# Designing a minibinder against an Apea-like HEPN domain

The target was an Apea-like HEPN domain-containing protein from Burkholderiales, possibly just one domain of it.

Target sequence: MQHATVTSSLTQQAFDFFFWFSRFEAALKEDGYLKNEQPNSVALPGWDQFVAKWAPHYHPSAHATLLISLAPARQMVGANKSLTWGATPVAPGASQLATVVAMLKTVRNNLFHGGKHGSADWDNPKRTGELLDAARPILDELAELAGPGFASDFQQIY

Starting binder, 92 residues: SKESINKEVRIFLDALYTLVASDDFENILKNRVNSDEGYKDVMDNIKNWKKMLMELAKDADEEVRKELEKFFDEFFDLVQEVYRKEKKKKRQ

This is the structural model for those sequences.
Amino acid sequence: MQHATVTSSLTQQAFDFFFWFSRFEAALKEDGYLKNEQPNSVALPGWDQFVAKWAPHYHPSAHATLLISLAPARQMVGANKSLTWGATPVAPGASQLATVVAMLKTVRNNLFHGGKHGSADWDNPKRTGELLDAARPILDELAELAGPGFASDFQQIY
Amino acid sequence: SKESINKEVRIFLDALYTLVASDDFENILKNRVNSDEGYKDVMDNIKNWKKMLMELAKDADEEVRKELEKFFDEFFDLVQEVYRKEKKKKRQ
């Protein structure tokens, strides 16, 4: 049963994605994937460590392939054949997992900016919905990649 | 339990503070609030986010709920400040 004051479907999708993205980051920290492992440093999720460990075992799903093709980047190259790959902050030669993670982060970063005006990526509610639909299942797929302990930590609702 | 709810809300809060402190967040926001209509859309979207997250936190400790309200007050202020700056640039 949903709350009586539930907003639009797109807003609900965005909230759902951000919620589970946040839980994924909490699971990263709980399972020892830390950006900085020095004692007394701020505990930040270690996406690079996760990618380094699991990239050799990762094969993109249909969802991940779709997200890559949707190219959630602030600068999208024209469709004319030669340049693919948006301006996602991904190193040249990056693994497929690194690319997918960068795309997920881009979707997360754009959620609070509304859907109708502003950057070209997020002007279109239909496109925003497509990005969220592709991105949300990938979080589950990555949690399963990292094993049942990680998946359990990710799925635990407090 | 209330401790479990408090922890979940604080995980969400930490993620929200990390997002708004990111290097590109203000620049992305500028692209969204460079018009009155875009500003309204962003403000409405943030209000909806606040509503949903306050409902999630309804059984959390008062201190935790106050921290969450404080975050959204600061977020509204940030959006308003960026909007005012963008309007000033257009007056040239």
């Amino acid at each position: 049963m949903q709350h009586a004051t539930v907003t639009s479907s797109l807003t609900q999708q965005a909230f759902d994605f951000f919620f589970w993205f946040s839980r994924f980051e909490a699971a990263l920290k709980e399972d020892g994937y830390l950006k900085n492992e020095q004692p007394n440093s701020v505990a930040l999720p270690g996406w690079d460590q996760f990618v380094a460990k699991w990239a050799p075992h990762y094969h993109p799903s249909a969802h991940a392939t779709l997200l890559i093709s949707l190219a959630p980047a602030r600068q999208m190259v024209g469709a004319n054949k030669s340049l693919t790959w948006g301006a996602t902050p991904v190193a040249p030669g990056a693994s497929q997992l690194a690319t997918v993670v960068a795309m997920l982060k881009t979707v997360r970063n754009n959620l609070f900016h509304g859907g109708k005006h502003g950057s070209a990526d997020w002007d279109n509610p239909k496109r925003t919905g497509e990005l969220l639909d592709a991105a949300r299942p990938i979080l589950d797929e990555l949690a399963e990649l990292a094993g049942p302990g990680f998946a359990s930590d990710f799925q635990q609702i407090y | 339990s209330k401790e479990s709810i408090n922890k979940e809300v604080r995980i969400f809060l930490d993620a929200l503070y990390t997002l708004v402190a990111s290097d590109d967040f203000e620049n992305i926001l500028k692209n969204r609030v460079n018009s009155d209509e875009g500003y309204k859309d962003v403000m409405d979207n943030i209000k909806n986010w606040k509503k949903m997250l306050m409902e999630l936190a309804k059984d959390a400790d008062e201190e935790v709920r106050k921290e969450l309200e404080k975050f959204f007050d600061e977020f509204f202020d940030l959006v308003q400040e960026v909007y005012r700056k963008e309007k000033k640039k257009k007056r040239q």

Every structure and binding outcome described here was computed, not measured.

## Trial 1: K7W

The edit K7W left the ranking about the same, so the starting binder remained the working design. In the binder's helix 1, K7 had rested against target Y158. The larger tryptophan also reached target R23, Q156 and I157, but binder S4 and I11 lost touch with Y158, and binder D24 lost its salt bridge to target R74. Gains and losses may have cancelled.

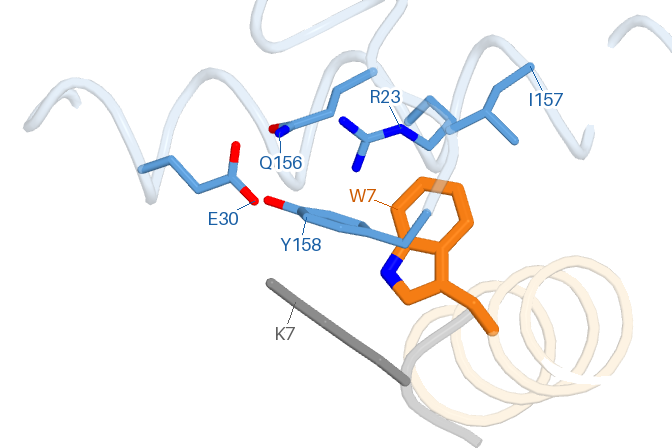
K7W beside target R23, E30 and Q156 to Y158, with the old side chain in gray, the new one in orange and target residues in blue. Each close-up shows one of several predicted models, with close polar atoms joined by dashes; the discussion ignores those that don't recur across predictions.

## Trial 2: M52Q

With M52Q, predicted affinity hardly changed, and the edit was not kept. The methionine, in binder helix 3, had lain against target T11 and F15. Glutamine held on to F15 and traded T11 for a hydrogen bond to target Q12, suggesting that this spot could accommodate a polar group.

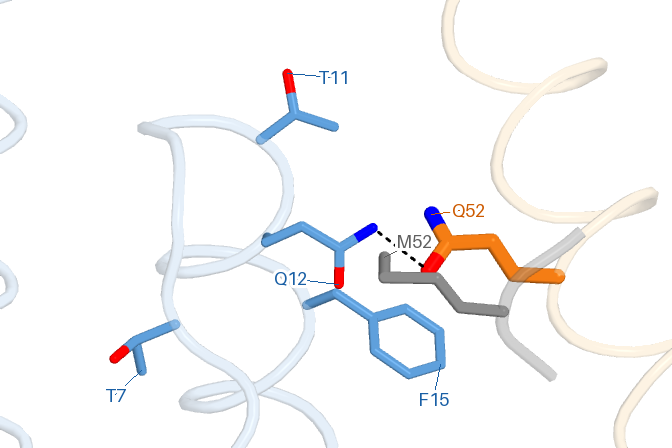
M52Q with target T7, T11, Q12 and F15.

## Trial 3: E8P, I11L and R32A

Together, E8P, I11L and R32A ranked worse and were discarded. In the working design, binder E8 had touched target F19 and Y158, I11 had met A26 and Y158, and R32, in helix 2, had hydrogen-bonded to the backbone of target H113 and G114. The variant could not be placed reliably on the target. Proline tends to disrupt helices and alanine cannot make arginine's side-chain bonds, but no single edit could be blamed.

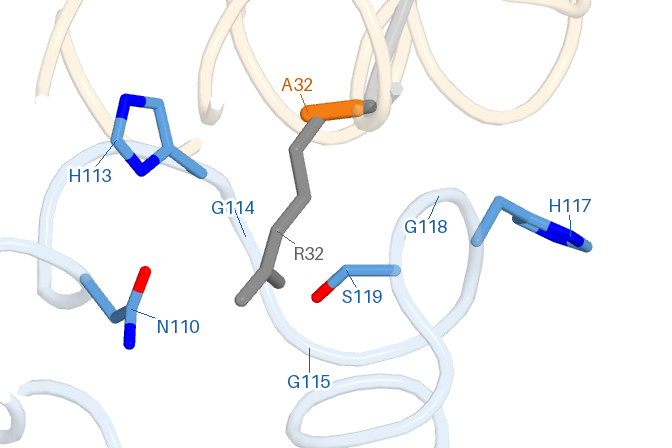
R32A laid onto the earlier design's pose, near target H113, G114 and G118.

## Trial 4: E8K

E8K was predicted to diminish binding and was dropped. The binder's glutamate had lain against target F19 and Y158 and hydrogen-bonded to the Y158 backbone. With lysine, no dependable pose emerged. One plausible cause was repulsion between the new positive charge and nearby target R23.

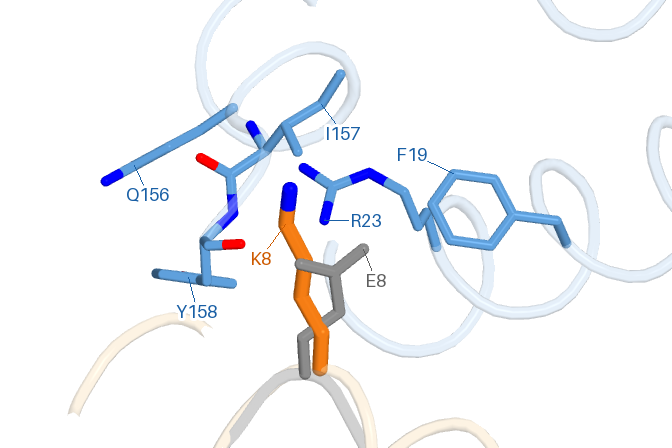
E8K laid onto the earlier design's pose, near target F19, R23 and Y158.

## Trial 5: A15G

A15G ranked far better, and the variant became the working design. The alanine in binder helix 1 had pressed against target F18 and S22, which glycine only grazed. Meanwhile, binder E8 gained a salt bridge to target R23 and binder I11 also reached R23, although some helix 2 contacts with target F112 and H113 disappeared. Glycine usually costs helix stability, so the gain suggested a tight spot where even a methyl group kept the helix from settling.

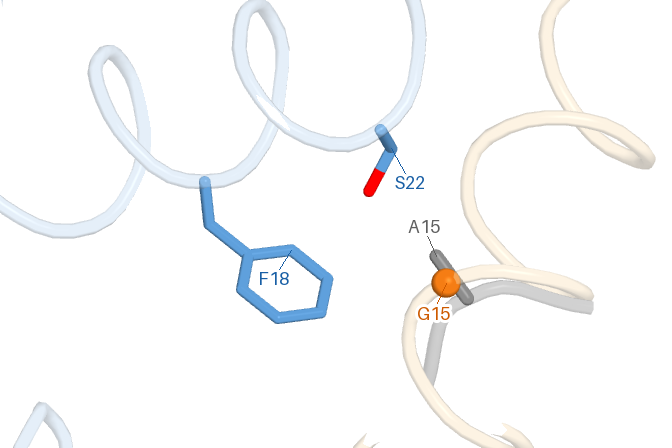
A15G with target F18 and S22.

## Trial 6: K7L, S35F and F75I

The combination of K7L, S35F and F75I made little difference to predicted binding and was set aside. Binder L7 lay against target I157 and Y158, giving up the salt bridge that lysine now made with target E30. Binder F35, in a loop, found no lasting partner, and I75 in helix 4 only brushed target F112, which phenylalanine had packed against. The pose also shifted, obscuring individual effects.

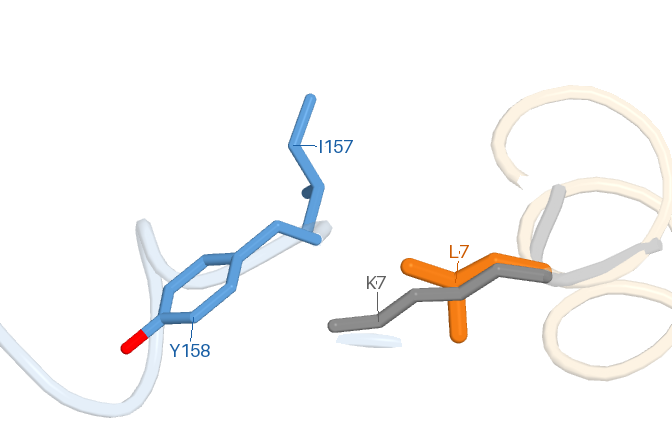
K7L with target I157 and Y158, the old binder laid onto the new pose.

## Trial 7: L19Q

After L19Q, predicted affinity decreased, so leucine stayed. This helix 1 residue had nestled among target F18, R108, N109 and F112. In a shifted pose, glutamine hydrogen-bonded to target N109 and H113 but lost F18. The new bonds probably did not repay the cost of burying an amide beside aromatic rings.

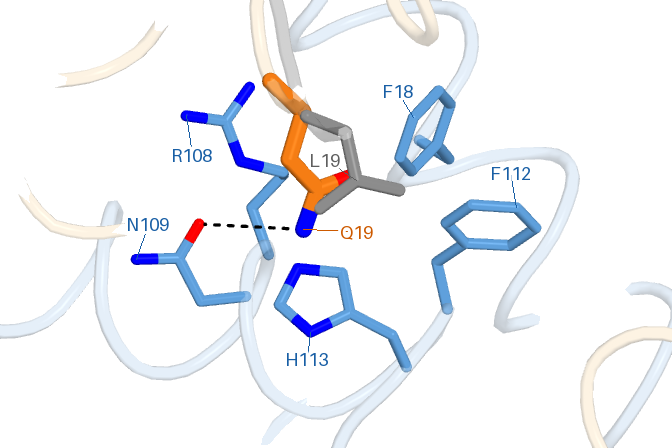
L19Q with target F18, R108, N109, F112 and H113.

## Trial 8: G15S, R32E and L53E

G15S, R32E and L53E together ranked far worse and were not adopted. No trustworthy pose was found. Serine restored bulk beside target F18 and S22, R32E reversed a charge next to target H113 and H117, and L53E put a carboxylate where leucine had covered target F15. Any of these could have hurt, and the trial did not separate them.

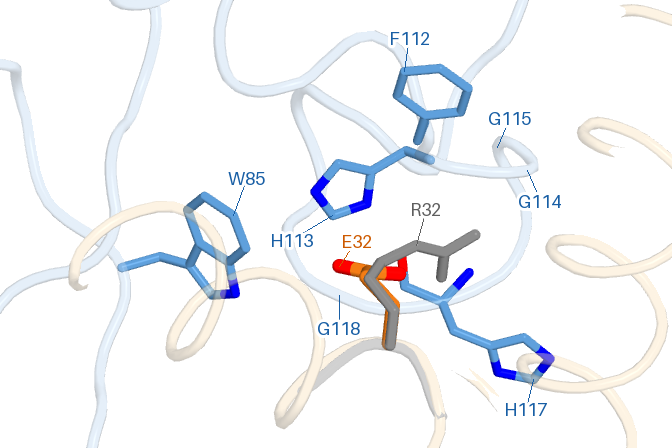
R32E laid onto the earlier design's pose, near target H113, G114 and H117.

## Trial 9: E8D, I11Q and G38S

Predicted binding held roughly level with E8D, I11Q and G38S, and the working design stayed unchanged. The shorter D8 still touched target F19 but lost R23 and Y158. Binder Q11 hydrogen-bonded to target R23 and the S22 backbone, while S38 in helix 3 had no persistent contact. The pose moved, and the glutamine's bonds may have offset the losses at position 8.

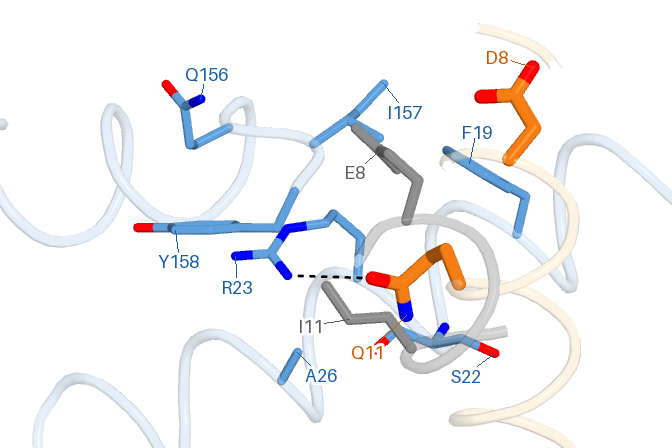
I11Q and E8D with target F19, S22, R23 and Y158.

## Trial 10: D14E, R32N and F75Y

The set D14E, R32N and F75Y ranked about level with the working design and was not kept. Binder E14 preserved the salt bridge to target K29. Binder N32 lost target H117 but hydrogen-bonded to the H113 backbone, and binder Y75 stayed on target F112 while adding a hydrogen bond to H113. Each replacement retained much of the old role, which may explain the tie.

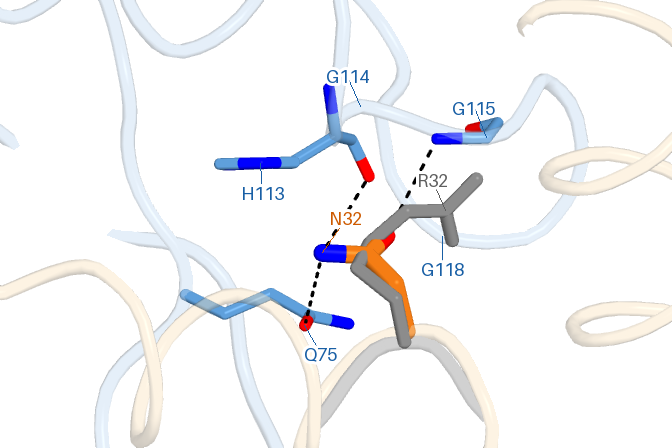
R32N with target H113, G114 and G115, the old binder laid onto the new pose.

## Trial 11: L53W

L53W was predicted to destabilize the complex greatly and was discarded. Like leucine, tryptophan at this helix 3 position touched target F15. However, binder F12 lost its own contact with F15, and binder E8 and I11 lost contacts with target Y158. The bulky indole may have crowded a site already well filled.

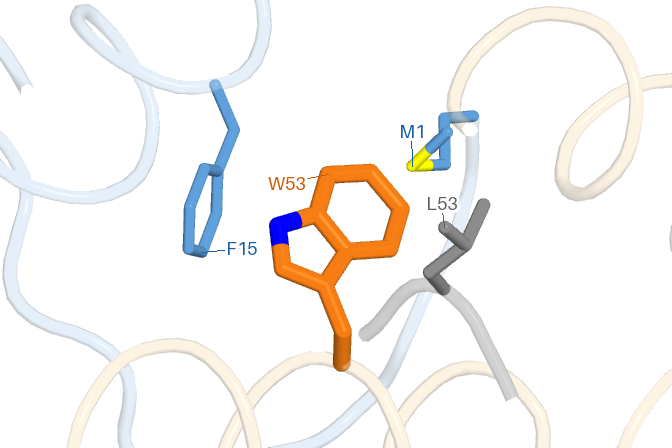
L53W with target M1 and F15.

## Trial 12: E8M

E8M was predicted to boost binding and was carried into the working design. Methionine kept the contact with target F19 but gave up glutamate's salt bridge to R23 and its contacts with Y158. As the pose shifted, binder I11 also reached F19, and binder D23 paired with target K35, though that pair had also appeared in trials without a gain. A flexible, nonpolar side chain seemed to suit the F19 ring better than the acids or lysine tried here.

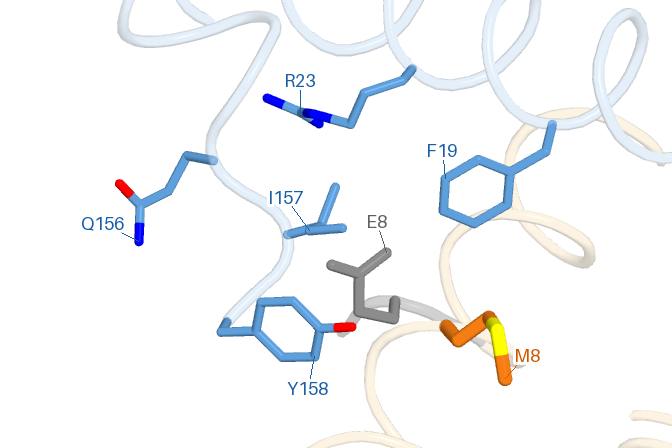
E8M with target F19, R23 and Y158.

## Trial 13: K7R, N45L and E55M

Combining K7R, N45L and E55M neither raised nor lowered the ranking appreciably, and none was retained. Binder R7 rested on target Y158 as lysine had. In helix 3, L45 replaced hydrogen bonds to the backbone of target L111 and F112 with packing against F112 and H113, perhaps an even exchange. Binder position 55 had no regular partner before or after.

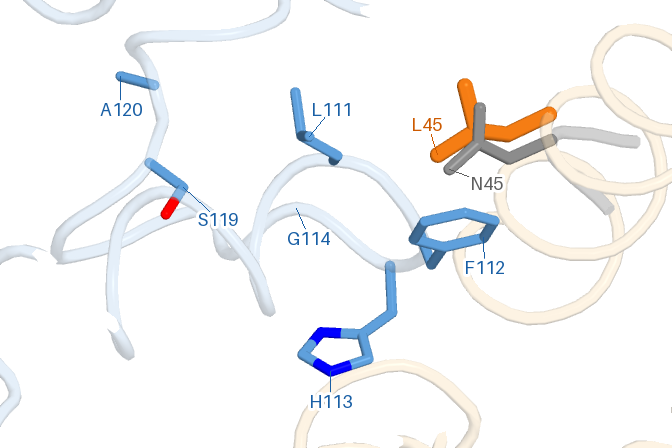
N45L with target L111, F112, H113 and G114.

## Trial 14: S4V

S4V left predicted affinity essentially unchanged and was passed over. Near the start of binder helix 1, serine had only skimmed target Y158, and valine made no consistent contact. A more hydrophobic side chain apparently had nothing to bury there.

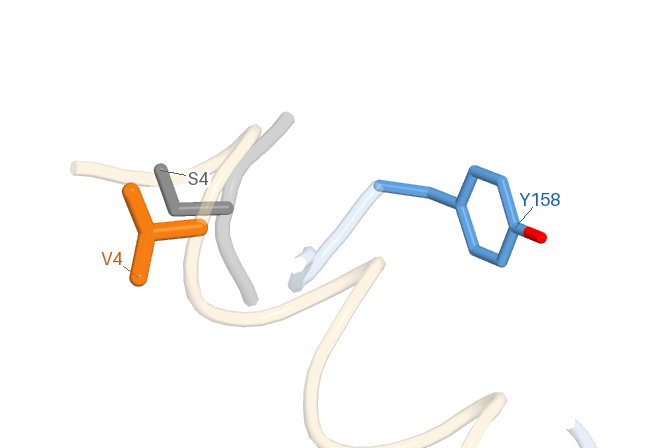
S4V with target Y158.

## Trial 15: T18N, I28M and E55D

With T18N, I28M and E55D, predicted affinity increased, and all three entered the working design. In binder helix 1, T18 had touched target P45. Asparagine kept that contact and added hydrogen bonds to target E25 and K29, as suits an amide that can both donate and accept. In helix 2, M28 stayed on target H113 but lost N109, while D55 had no steady contact. The N18 bonds offered a plausible explanation, but no variant isolated that edit.

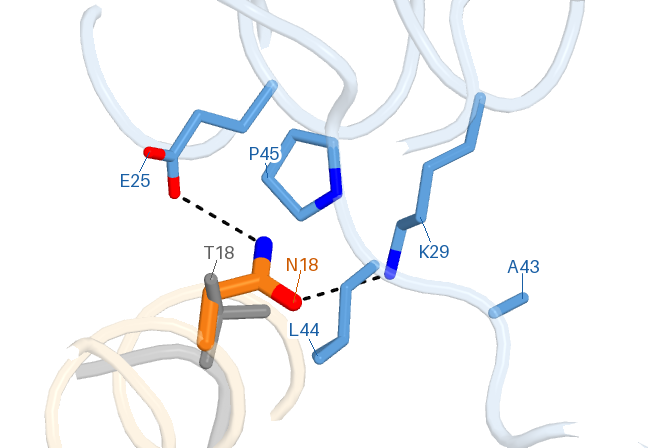
T18N with target E25, K29 and P45.

## Trial 16: N34T

The N34T variant was predicted to bind about as well as the working design and was not taken forward. This binder loop residue had only a glancing contact with target L83, and threonine had none that lasted, so little seemed to be at stake.

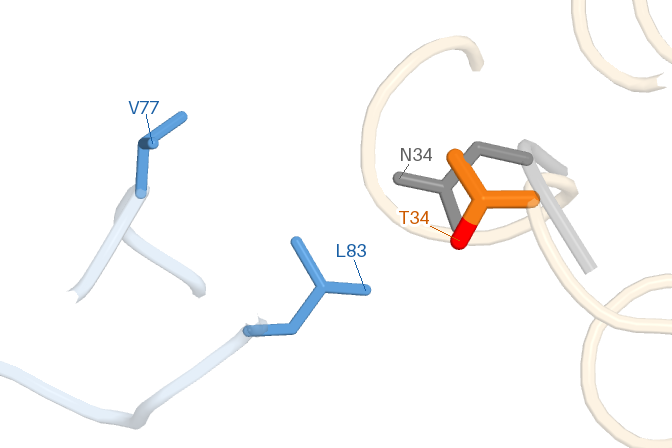
N34T with target V77 and L83.

## Trial 17: M52L

M52L had little effect on the ranking, and methionine remained. Binder L52 lost target T11 but still covered F15, much as glutamine had. Reaching T11 therefore seemed to matter little.

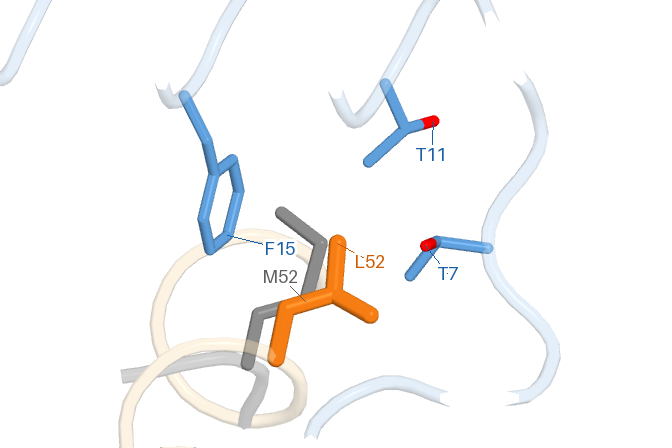
M52L with target T7, T11 and F15.

## Trial 18: S4R

For S4R, predicted binding was nearly unchanged, and serine was kept. Arginine lost the contact with target Y158 and found no stable replacement, while binder K7 picked up target I157. As with valine, position 4 appeared to be peripheral.

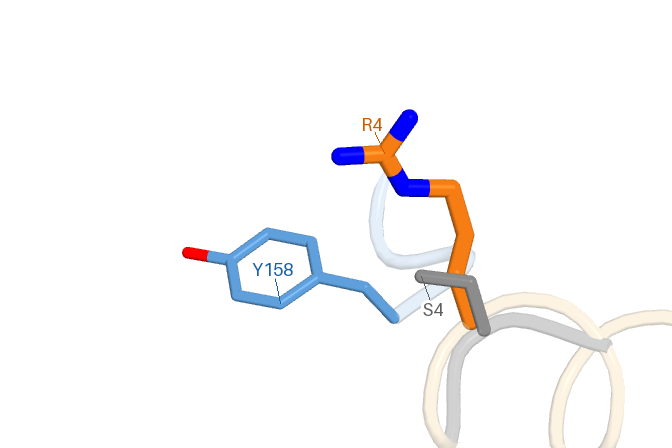
S4R with target Y158.

## The resulting design

The best design was the one from trial 15, carrying E8M, A15G, T18N, I28M and E55D. It ranked far better than the starting binder, and its interface was predicted with confidence.

Final sequence: SKESINKMVRIFLDGLYNLVASDDFENMLKNRVNSDEGYKDVMDNIKNWKKMLMDLAKDADEEVRKELEKFFDEFFDLVQEVYRKEKKKKRQ

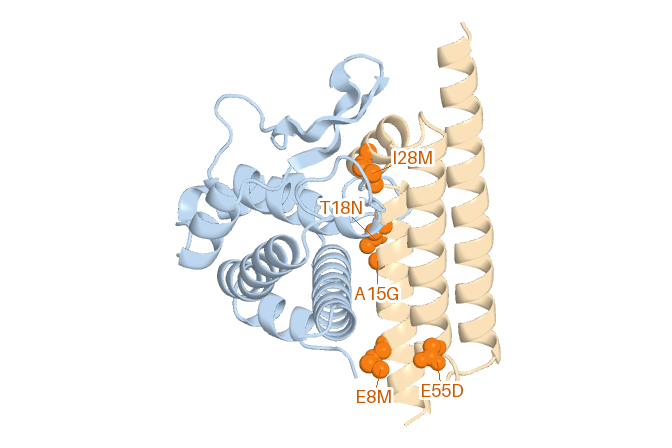
The whole final complex, with the target in pale blue, the binder in pale orange and side chains that differ from the start as orange spheres.

## What this target wants from a binder

The predictions favored nonpolar cover for the target's aromatic residues F15, F18, F19 and F112. Binder M8, I11, F12, L16 and L19 supplied it from helix 1, joined by F25, W49, M52, L53 and F75. Of these, F12, L16, F25 and W49 were never edited, so their importance was inferred from contacts alone. The clearest preferences were for glycine at binder position 15, methionine at 8, and leucine at 19 and 53.

Around that core, the modelled complex had complementary polar groups: an acid at binder position 14 for target K29, an amide at 18 for E25 and K29, D23 for K35, and a hydrogen-bond donor at 32 for the H113 backbone. Binder positions 4, 7, 34 and 52 tolerated the replacements tried but gained nothing from them.

The predictions argued against lysine at binder position 8, any added bulk at 15, a polar side chain at 19 and a large ring at 53. Proline at 8, alanine or glutamate at 32, and glutamate at 53 were also suspect, though each was tried only alongside other edits.